# Mutations in a minibinder against an HPF/RaiA family protein

The target was an HPF/RaiA family ribosome-associated protein from Actinomycetota.

Target sequence: MTLPDELSIVDQTLRIGAGVEPSERPAIVEHWTSLDHRLRSFDPAAVELQLTVKERDTPSQKATLEAWIAGFPRLVATSHRTDFDAAMMEVRDDLIRQITDTKQRTEPRNNKHRRDTTRHG

Starting binder sequence: NELRERIEELFEEFLEIAKRIEEEGPSEELLEELEDVLDELLDLVDEFEKEYGEDEEGKEFIRIMRKILLYYMAVYYYRYRRRYRRNQ

Predicted complex (target, then binder):
């Protein structure tokens, strides 16, 4: 079973810049599935993501993930982790937190009065 | 591995909500419940990755879970969420 190409907003909107090979893009998109879900409420045309990695594979490596989302200020997540995968996790988590915080400030989401927290083990 | 067990419990809850949508049709409440479970589930998979992502069994669990969840998000967002929200 194959997924249609237009399913992931991250896959549609992520631009790979310096320091990342085009062949690495599919793995990054998969690692960022949680970010994709957090962006679910936006039109893909209203989102731009840019990933760049300076001085990759050196002690001075710096990963930068930028997001331009309509109605939001420019969001920037950085990581100085020297392990590339750890850097990708860190910028992912940082951006998710910023998106969540900004949504709460600009869009009060307290109309969910039927929250189901049932747990069965 | 309590974190893996919690992930599996949430995945079962996700499947139950998805089944209700198939049987009863979508509603804003059911779609929001689905999205809330996906929020927590994907966050827990990210946490599992931080603790167990270097283990080969852990890597495989994470990869399979993400692929399954991406598939379901795509089916439900394409089929229901985009169409439902555009008609508001």
């Amino acid at each position: 079973m194959t997924l249609p190409d237009e399913l992931s907003i991250v896959d549609q909107t992520l631009r790979i810049g310096a320091g990342v090979e085009p062949s690495e893009r599919p793995a990054i998109v998969e690692h960022w599935t949680s970010l994709d879900h957090r962006l679910r409420s936006f039109d893909p045309a209203a989102v731009e993501l840019q990933l760049t990695v300076k001085e990759r594979d050196t002690p001075s490596q710096k990963a930068t993930l930028e997001a331009w989302i309509a109605g939001f200020p420019r969001l920037v997540a950085t990581s100085h982790r020297t392990d590339f995968d750890a850097a990708m996790m860190e910028v992912r988590d940082d951006l998710i937190r910023q998106i969540t915080d900004t949504k709460q400030r600009t869009e009060p989401r307290n109309n969910k009065h039927r929250r189901d927290t049932t747990r069965h083990g | 591995n309590e974190l893996r067990e919690r992930i599996e419990e949430l995945f079962e809850e996700f499947l139950e909500i998805a089944k209700r949508i198939e049987e009863e049709g979508p509603s804003e409440e059911l779609l929001e419940e689905l999205e809330d479970v996906l929020d927590e589930l994907l966050d827990l998979v990210d946490e599992f990755e931080k603790e167990y992502g270097e283990d080969e069994e852990g890597k495989e669990f994470i990869r399979i879970m993400r692929k399954i969840l991406l598939y379901y998000m795509a089916v439900y967002y394409y089929r229901y969420r985009r169409r439902y929200r555009r008609n508001q």

All structures and outcomes below were computed with a structural model and, though plausible, have not been verified by measurement.

## Helix 2 and the flank of helix 3

The first variant, p.Asp46Met, replaced an aspartate in binder helix 2 that hydrogen-bonded to target Ser34 and formed a salt bridge with target Arg92, close to target Asp93. It was predicted to destabilize the complex severely. The model could not place the binder reliably, probably because uncharged methionine could replace neither polar interaction.

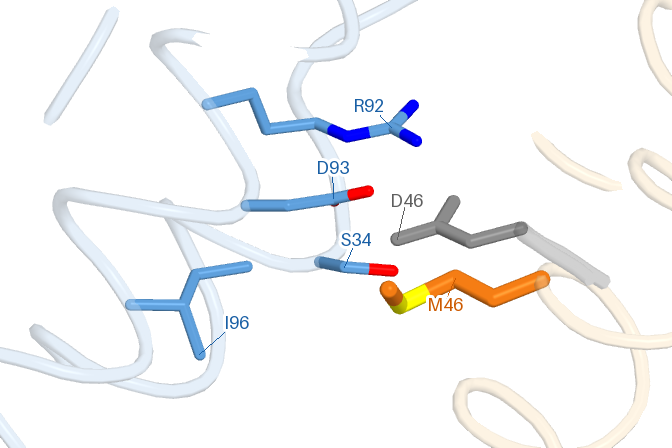
Mutation p.Asp46Met beside target Ser34, Arg92 and Asp93, with the old side chain gray, the new one orange and target residues blue. Each close-up shows one of several predicted models, with close polar atoms joined by dashes; the text goes by what most predictions agree on, which may be fewer bonds.

In helix 3, p.Tyr71Ile removed a ring that grazed target Leu3. Predicted affinity was essentially unchanged, and the starting design remained the incumbent. Isoleucine made no lasting contact, and the binder shifted, losing salt bridges to target Arg40. The ring had apparently contributed little.

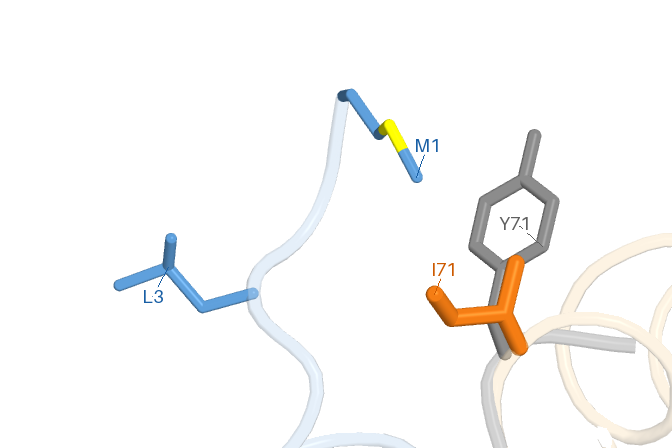
Mutation p.Tyr71Ile near target Met1 and Leu3.

Mutation p.Asp36Tyr altered a helix 2 residue with no persistent target partner. It left predicted affinity about level and was not kept. The tyrosine only brushed target His113, presumably burying too little surface to matter, while binder Lys67 gained contact with target Glu30.

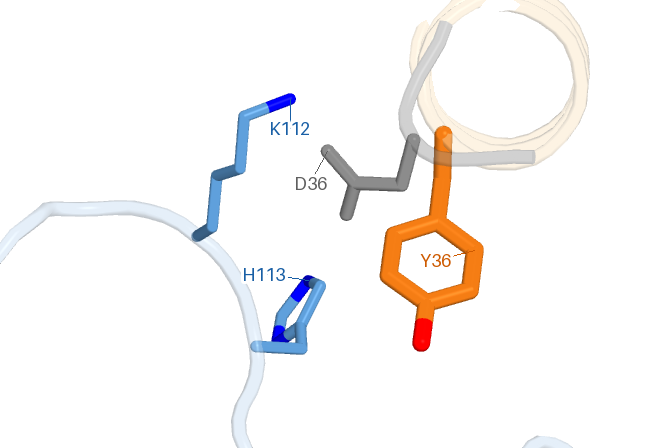
Mutation p.Asp36Tyr near target Lys112 and His113.

The next variant combined p.Leu42Ile, p.Glu47Asn and p.Lys50Tyr in helix 2. Leu42 had rested against target Thr33, Ser34 and His37, Glu47 had no regular partner, and Lys50 formed a salt bridge with target Asp93. Together the mutations were predicted to stabilize the complex, and all were carried forward. In a shifted pose, Ile42 kept Ser34 and His37, Asn47 stayed unengaged, and Tyr50 lay against target Met89 while hydrogen-bonding to Asp93. Tyrosine's combination of ring and hydroxyl may have suited this mixed surface, but no mutation was tested alone.

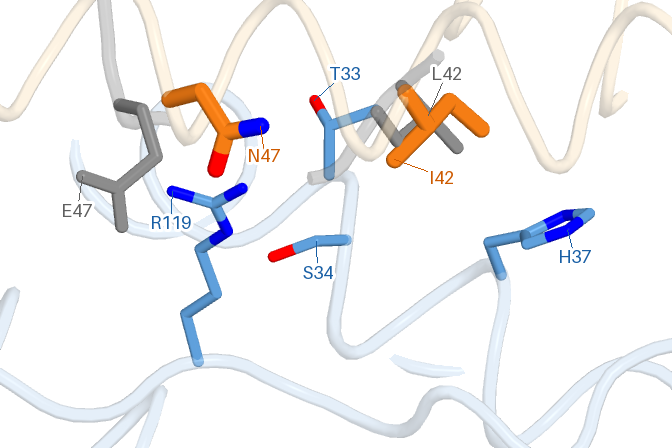
Mutations p.Leu42Ile and p.Glu47Asn with target Thr33, Ser34, His37 and Arg119.

## Helix 3 and the charged residues of helix 2

Late in helix 3, p.Arg79Pro replaced an arginine that skimmed target Pro4. Predicted affinity rose, and this variant became the incumbent. Pro79 met target Glu6, and binder Tyr78 and Arg82 reached target Ser8 and Asp5, although Met73 lost contacts. Proline tends to bend or break helices, so it may have repositioned this segment against the target's N-terminal region.

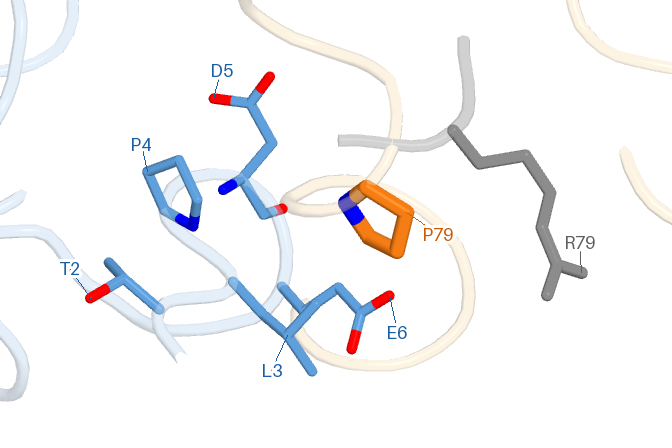
Mutation p.Arg79Pro beside target residues Thr2 to Glu6.

Leu70, in helix 3, lay against target Glu30 and was changed by p.Leu70Lys. The predicted destabilization was large, and the variant was dropped. No dependable binding arrangement emerged. Although lysine might have paired with Glu30, the position probably needed leucine's nonpolar bulk.

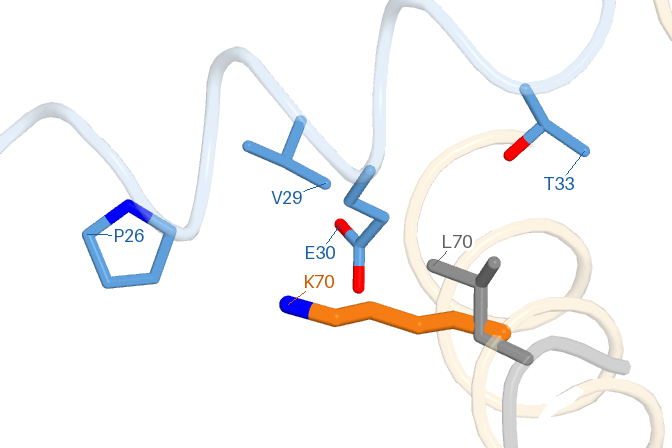
Mutation p.Leu70Lys, overlaid on the earlier pose, with target Val29, Glu30 and Thr33.

Another variant joined p.Asp39Met in helix 2 with p.Tyr77His and p.Asn87Asp in helix 3. Asp39 had hydrogen-bonded to target His37 and paired with target Arg40, Tyr77 lightly touched both, and Asn87 had no stable contact. Predicted affinity was much lower, so the incumbent stood. Met39 lay against His37 without either polar bond, His77 met Arg40, and Asp87 remained free. Removing an acid from a basic patch was a plausible cause, but the effects could not be separated.

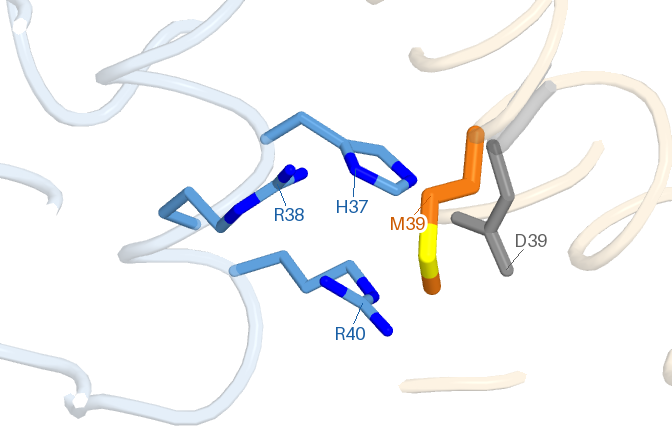
Mutation p.Asp39Met with target His37, Arg38 and Arg40.

Near the end of helix 3, p.Arg82Val shortened a residue that contacted target Asp5. This was predicted to destabilize the complex greatly and was discarded. The binder's placement became uncertain. Valine lacks the reach and positive charge that may have suited this acidic stretch, and it forms helices less readily.

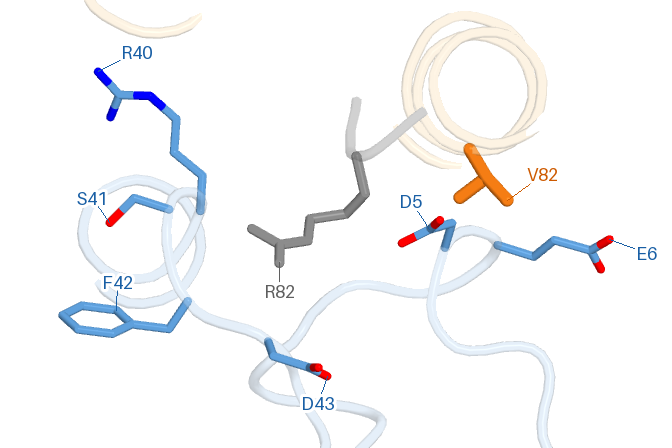
Mutation p.Arg82Val, overlaid on the earlier pose, with target Asp5, Glu6 and Arg40.

Binder Asp46, still bonded to target Ser34 and Arg92, was next changed by p.Asp46Tyr. Predicted affinity fell steeply, leaving the incumbent in place. As with methionine, the model found no trustworthy pose. Tyrosine's hydroxyl apparently could not stand in for a compact, charged carboxylate.

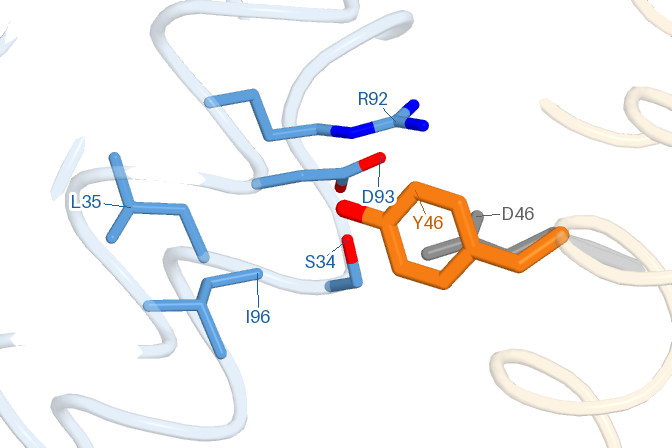
Mutation p.Asp46Tyr, overlaid on the earlier pose, with target Ser34, Arg92 and Asp93.

## Around target Asp36, His37 and Arg40

In helix 2, p.Leu38Met replaced a leucine in slight contact with target His37. Predicted affinity was lower, and leucine was retained. Methionine met His37 more fully, and after a shift binder Asp39 gained salt bridges to target Arg38 and Arg114. These added contacts did not explain the decline.

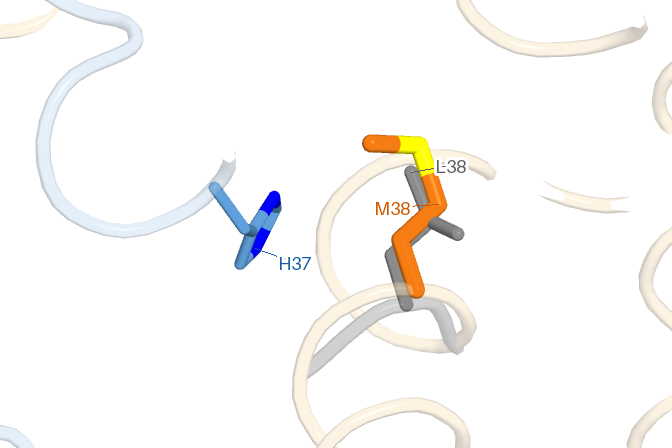
Mutation p.Leu38Met beside target His37, with the old binder overlaid on the new pose.

Mutation p.Tyr78Gly removed a helix 3 side chain that covered target Glu6, Leu7 and Ser8 and hydrogen-bonded to target Asp36. It was predicted to destabilize the complex and was not adopted. Glycine offered no contact, and binder Pro79 and Arg82 also disengaged as the pose moved, although Leu70, Met73 and Tyr77 gained contacts. The ring had probably steadied this end of the helix.

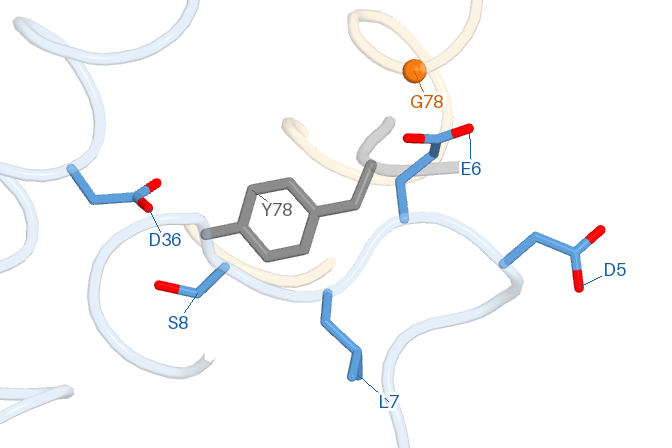
Mutation p.Tyr78Gly with target Glu6, Leu7, Ser8 and Asp36.

With p.Leu38Gln, the binder leucine at the edge of target His37 became polar. The result was a much lower predicted affinity, and the incumbent stayed. Gln38 had no steady partner, binder Asp46 lost its salt bridge to target Arg92, and Pro79 and Arg82 lost their contacts. Such distant effects suggested that leucine's shape and nonpolar character helped support the binder's own helices, a role methionine may have filled only partly.

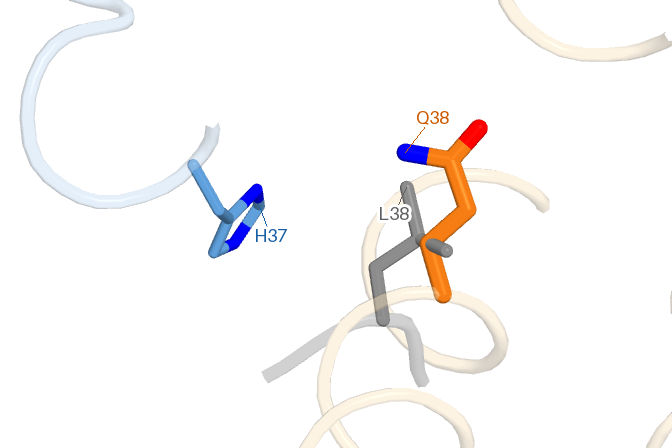
Mutation p.Leu38Gln beside target His37.

Binder Arg81, in helix 3, hydrogen-bonded to the backbone of target Leu7, touched Ile9 and formed a salt bridge with target Asp36 before the mutation p.Arg81Trp. A large destabilization was predicted, and arginine was kept. Tryptophan lay against target Ser41 instead, and the shifted binder lost contacts at Tyr78 and Pro79. The neutral ring probably could not reproduce arginine's polar links.

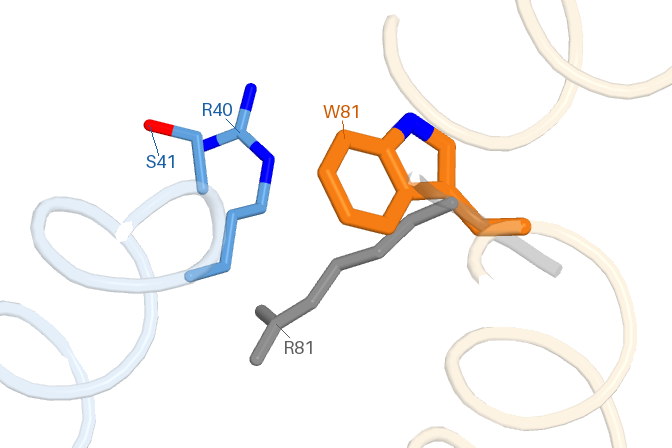
Mutation p.Arg81Trp with target Arg40 and Ser41, with the old binder overlaid on the new pose.

In helix 2, p.Glu35Gln neutralized a residue that formed a salt bridge with target Arg40. Predicted affinity dropped sharply, and the variant was set aside. Glutamine still touched Arg40, but the pose moved and binder Pro79 and Arg82 lost their partners. Because the two side chains are nearly the same size, the missing charge was the likely cause.

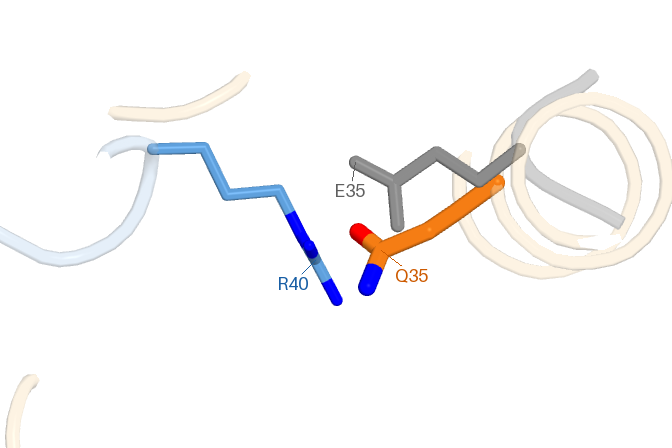
Mutation p.Glu35Gln beside target Arg40.

## The center of helix 2 and neighboring helix 3

Mutation p.Ile42Tyr enlarged the helix 2 residue lying across target Thr33, Ser34 and His37. It was predicted to stabilize the complex and gave a new incumbent. Tyrosine kept the same partners, while the binder shifted toward the target's C-terminal tail: binder Glu13 paired with target Arg115, and binder Glu33 met target His113. Some helix 3 contacts were lost. The broad ring may have covered this polar patch better and favored the new orientation.

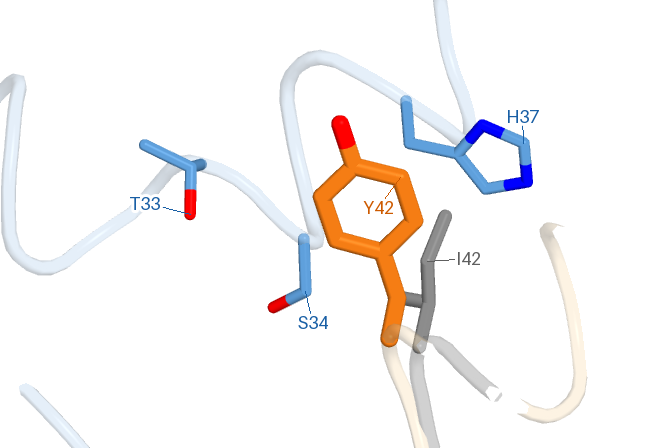
Mutation p.Ile42Tyr with target Thr33, Ser34 and His37, with the old binder overlaid on the new pose.

The following variant combined p.Leu38Phe and p.Asp46Asn in helix 2 with p.Arg66Phe in helix 3. Leu38 had contacted target His37, Asp46 bonded to target Ser34, Arg92 and Arg119, and Arg66 lay against target His31 and Thr33. Predicted affinity was far lower, and none was retained. The model gave no reliable arrangement. The outcome agreed with earlier substitutions at positions 38 and 46 but could not be assigned to one mutation.

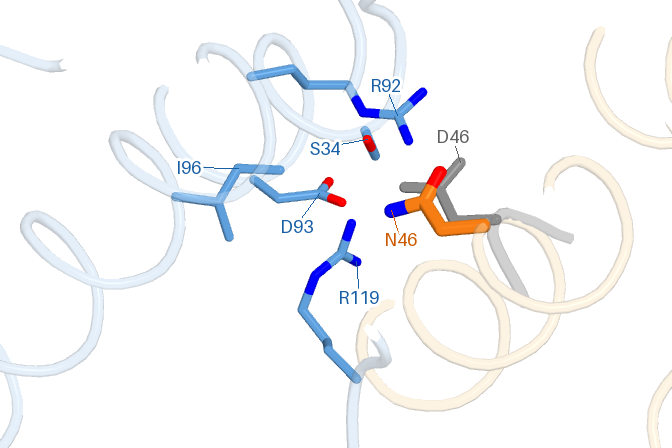
Mutation p.Asp46Asn, overlaid on the earlier pose, with target Ser34, Arg92 and Arg119.

In helix 3, p.Tyr77Thr replaced a ring resting against target Arg40. The complex was predicted to be strongly destabilized, so tyrosine stayed. Threonine made no lasting contact, and helix 2 lost contacts with target His113 and Arg115. A large aromatic face probably suited the arginine better than a short, branched side chain did.

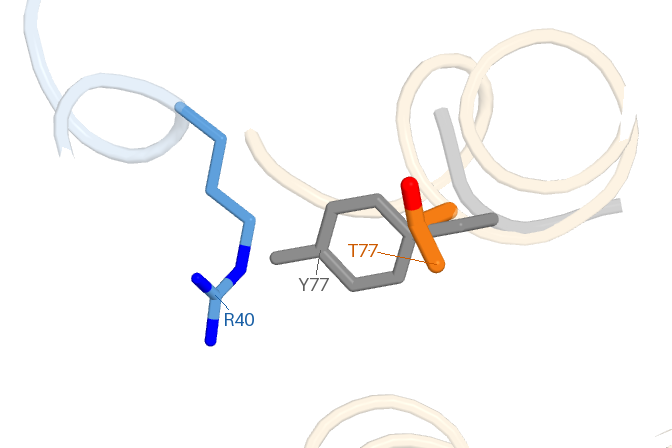
Mutation p.Tyr77Thr beside target Arg40.

Mutations p.Leu38Ile, p.Tyr42Met and p.Arg66Lys were made together. In helix 2, Leu38 had touched target His37 and Tyr42 spanned target Thr33, Ser34 and His37; in helix 3, Arg66 met target His31 and Thr33. Predicted affinity was much lower, and the incumbent held. Ile38 and Met42 kept the same partners, and Lys66 hydrogen-bonded to the backbone of target Glu30 and His31. However, binder Glu35 and Asp36 lost salt bridges to target Arg40 and Arg109. Altered packing may have disturbed these pairs, though no single mutation could be blamed.

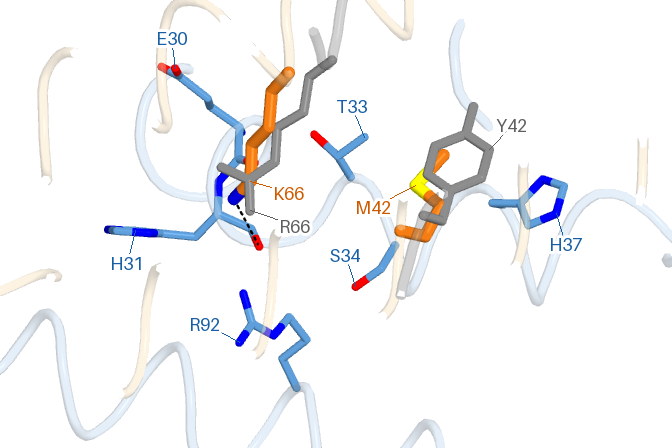
Mutations p.Arg66Lys and p.Tyr42Met with target Glu30, His31, Thr33, Ser34 and His37.

## The complete interface

The best design carried p.Leu42Tyr, p.Glu47Asn, p.Lys50Tyr and p.Arg79Pro relative to the start. Its predicted affinity was much higher, and its interface was modelled with confidence.

Final binder sequence: NELRERIEELFEEFLEIAKRIEEEGPSEELLEELEDVLDELYDLVDNFEYEYGEDEEGKEFIRIMRKILLYYMAVYYYPYRRRYRRNQ

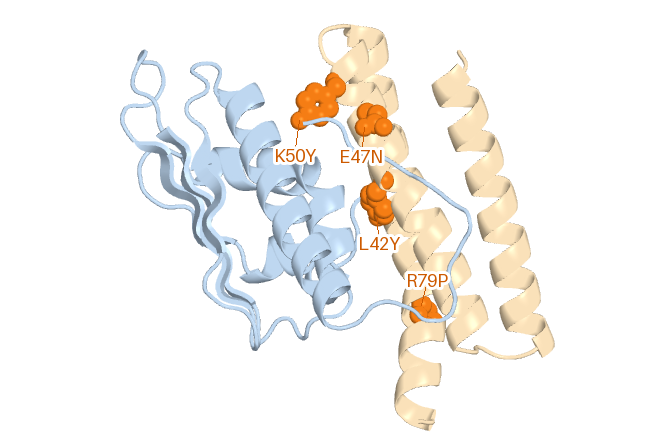
The final complex, with the target pale blue, the binder pale orange and side chains differing from the start as orange spheres.

The predictions favored an acidic helix 2 facing the target's arginines. Binder Asp46, paired with target Ser34, Arg92 and Arg119, and binder Glu35, paired with target Arg40 and Arg109, had the clearest support. Binder Asp39, Asp43 and Glu49 added salt bridges. Tyrosine was favored at binder position 42, over target Thr33, Ser34 and His37, and at 77, against target Arg40. Binder Tyr50 covered target Met89 and Asp93, although its contribution was never isolated.

The model also preferred leucine at binder positions 38 and 70 and, as tested before the last change of pose, Tyr78, Pro79, Arg81 and Arg82 toward the target's N-terminal region. It disfavored neutralizing Glu35 or Asp46, shrinking Tyr77 or Tyr78, replacing Arg81 or Arg82 with nonpolar residues, and putting polar or charged side chains in place of those leucines.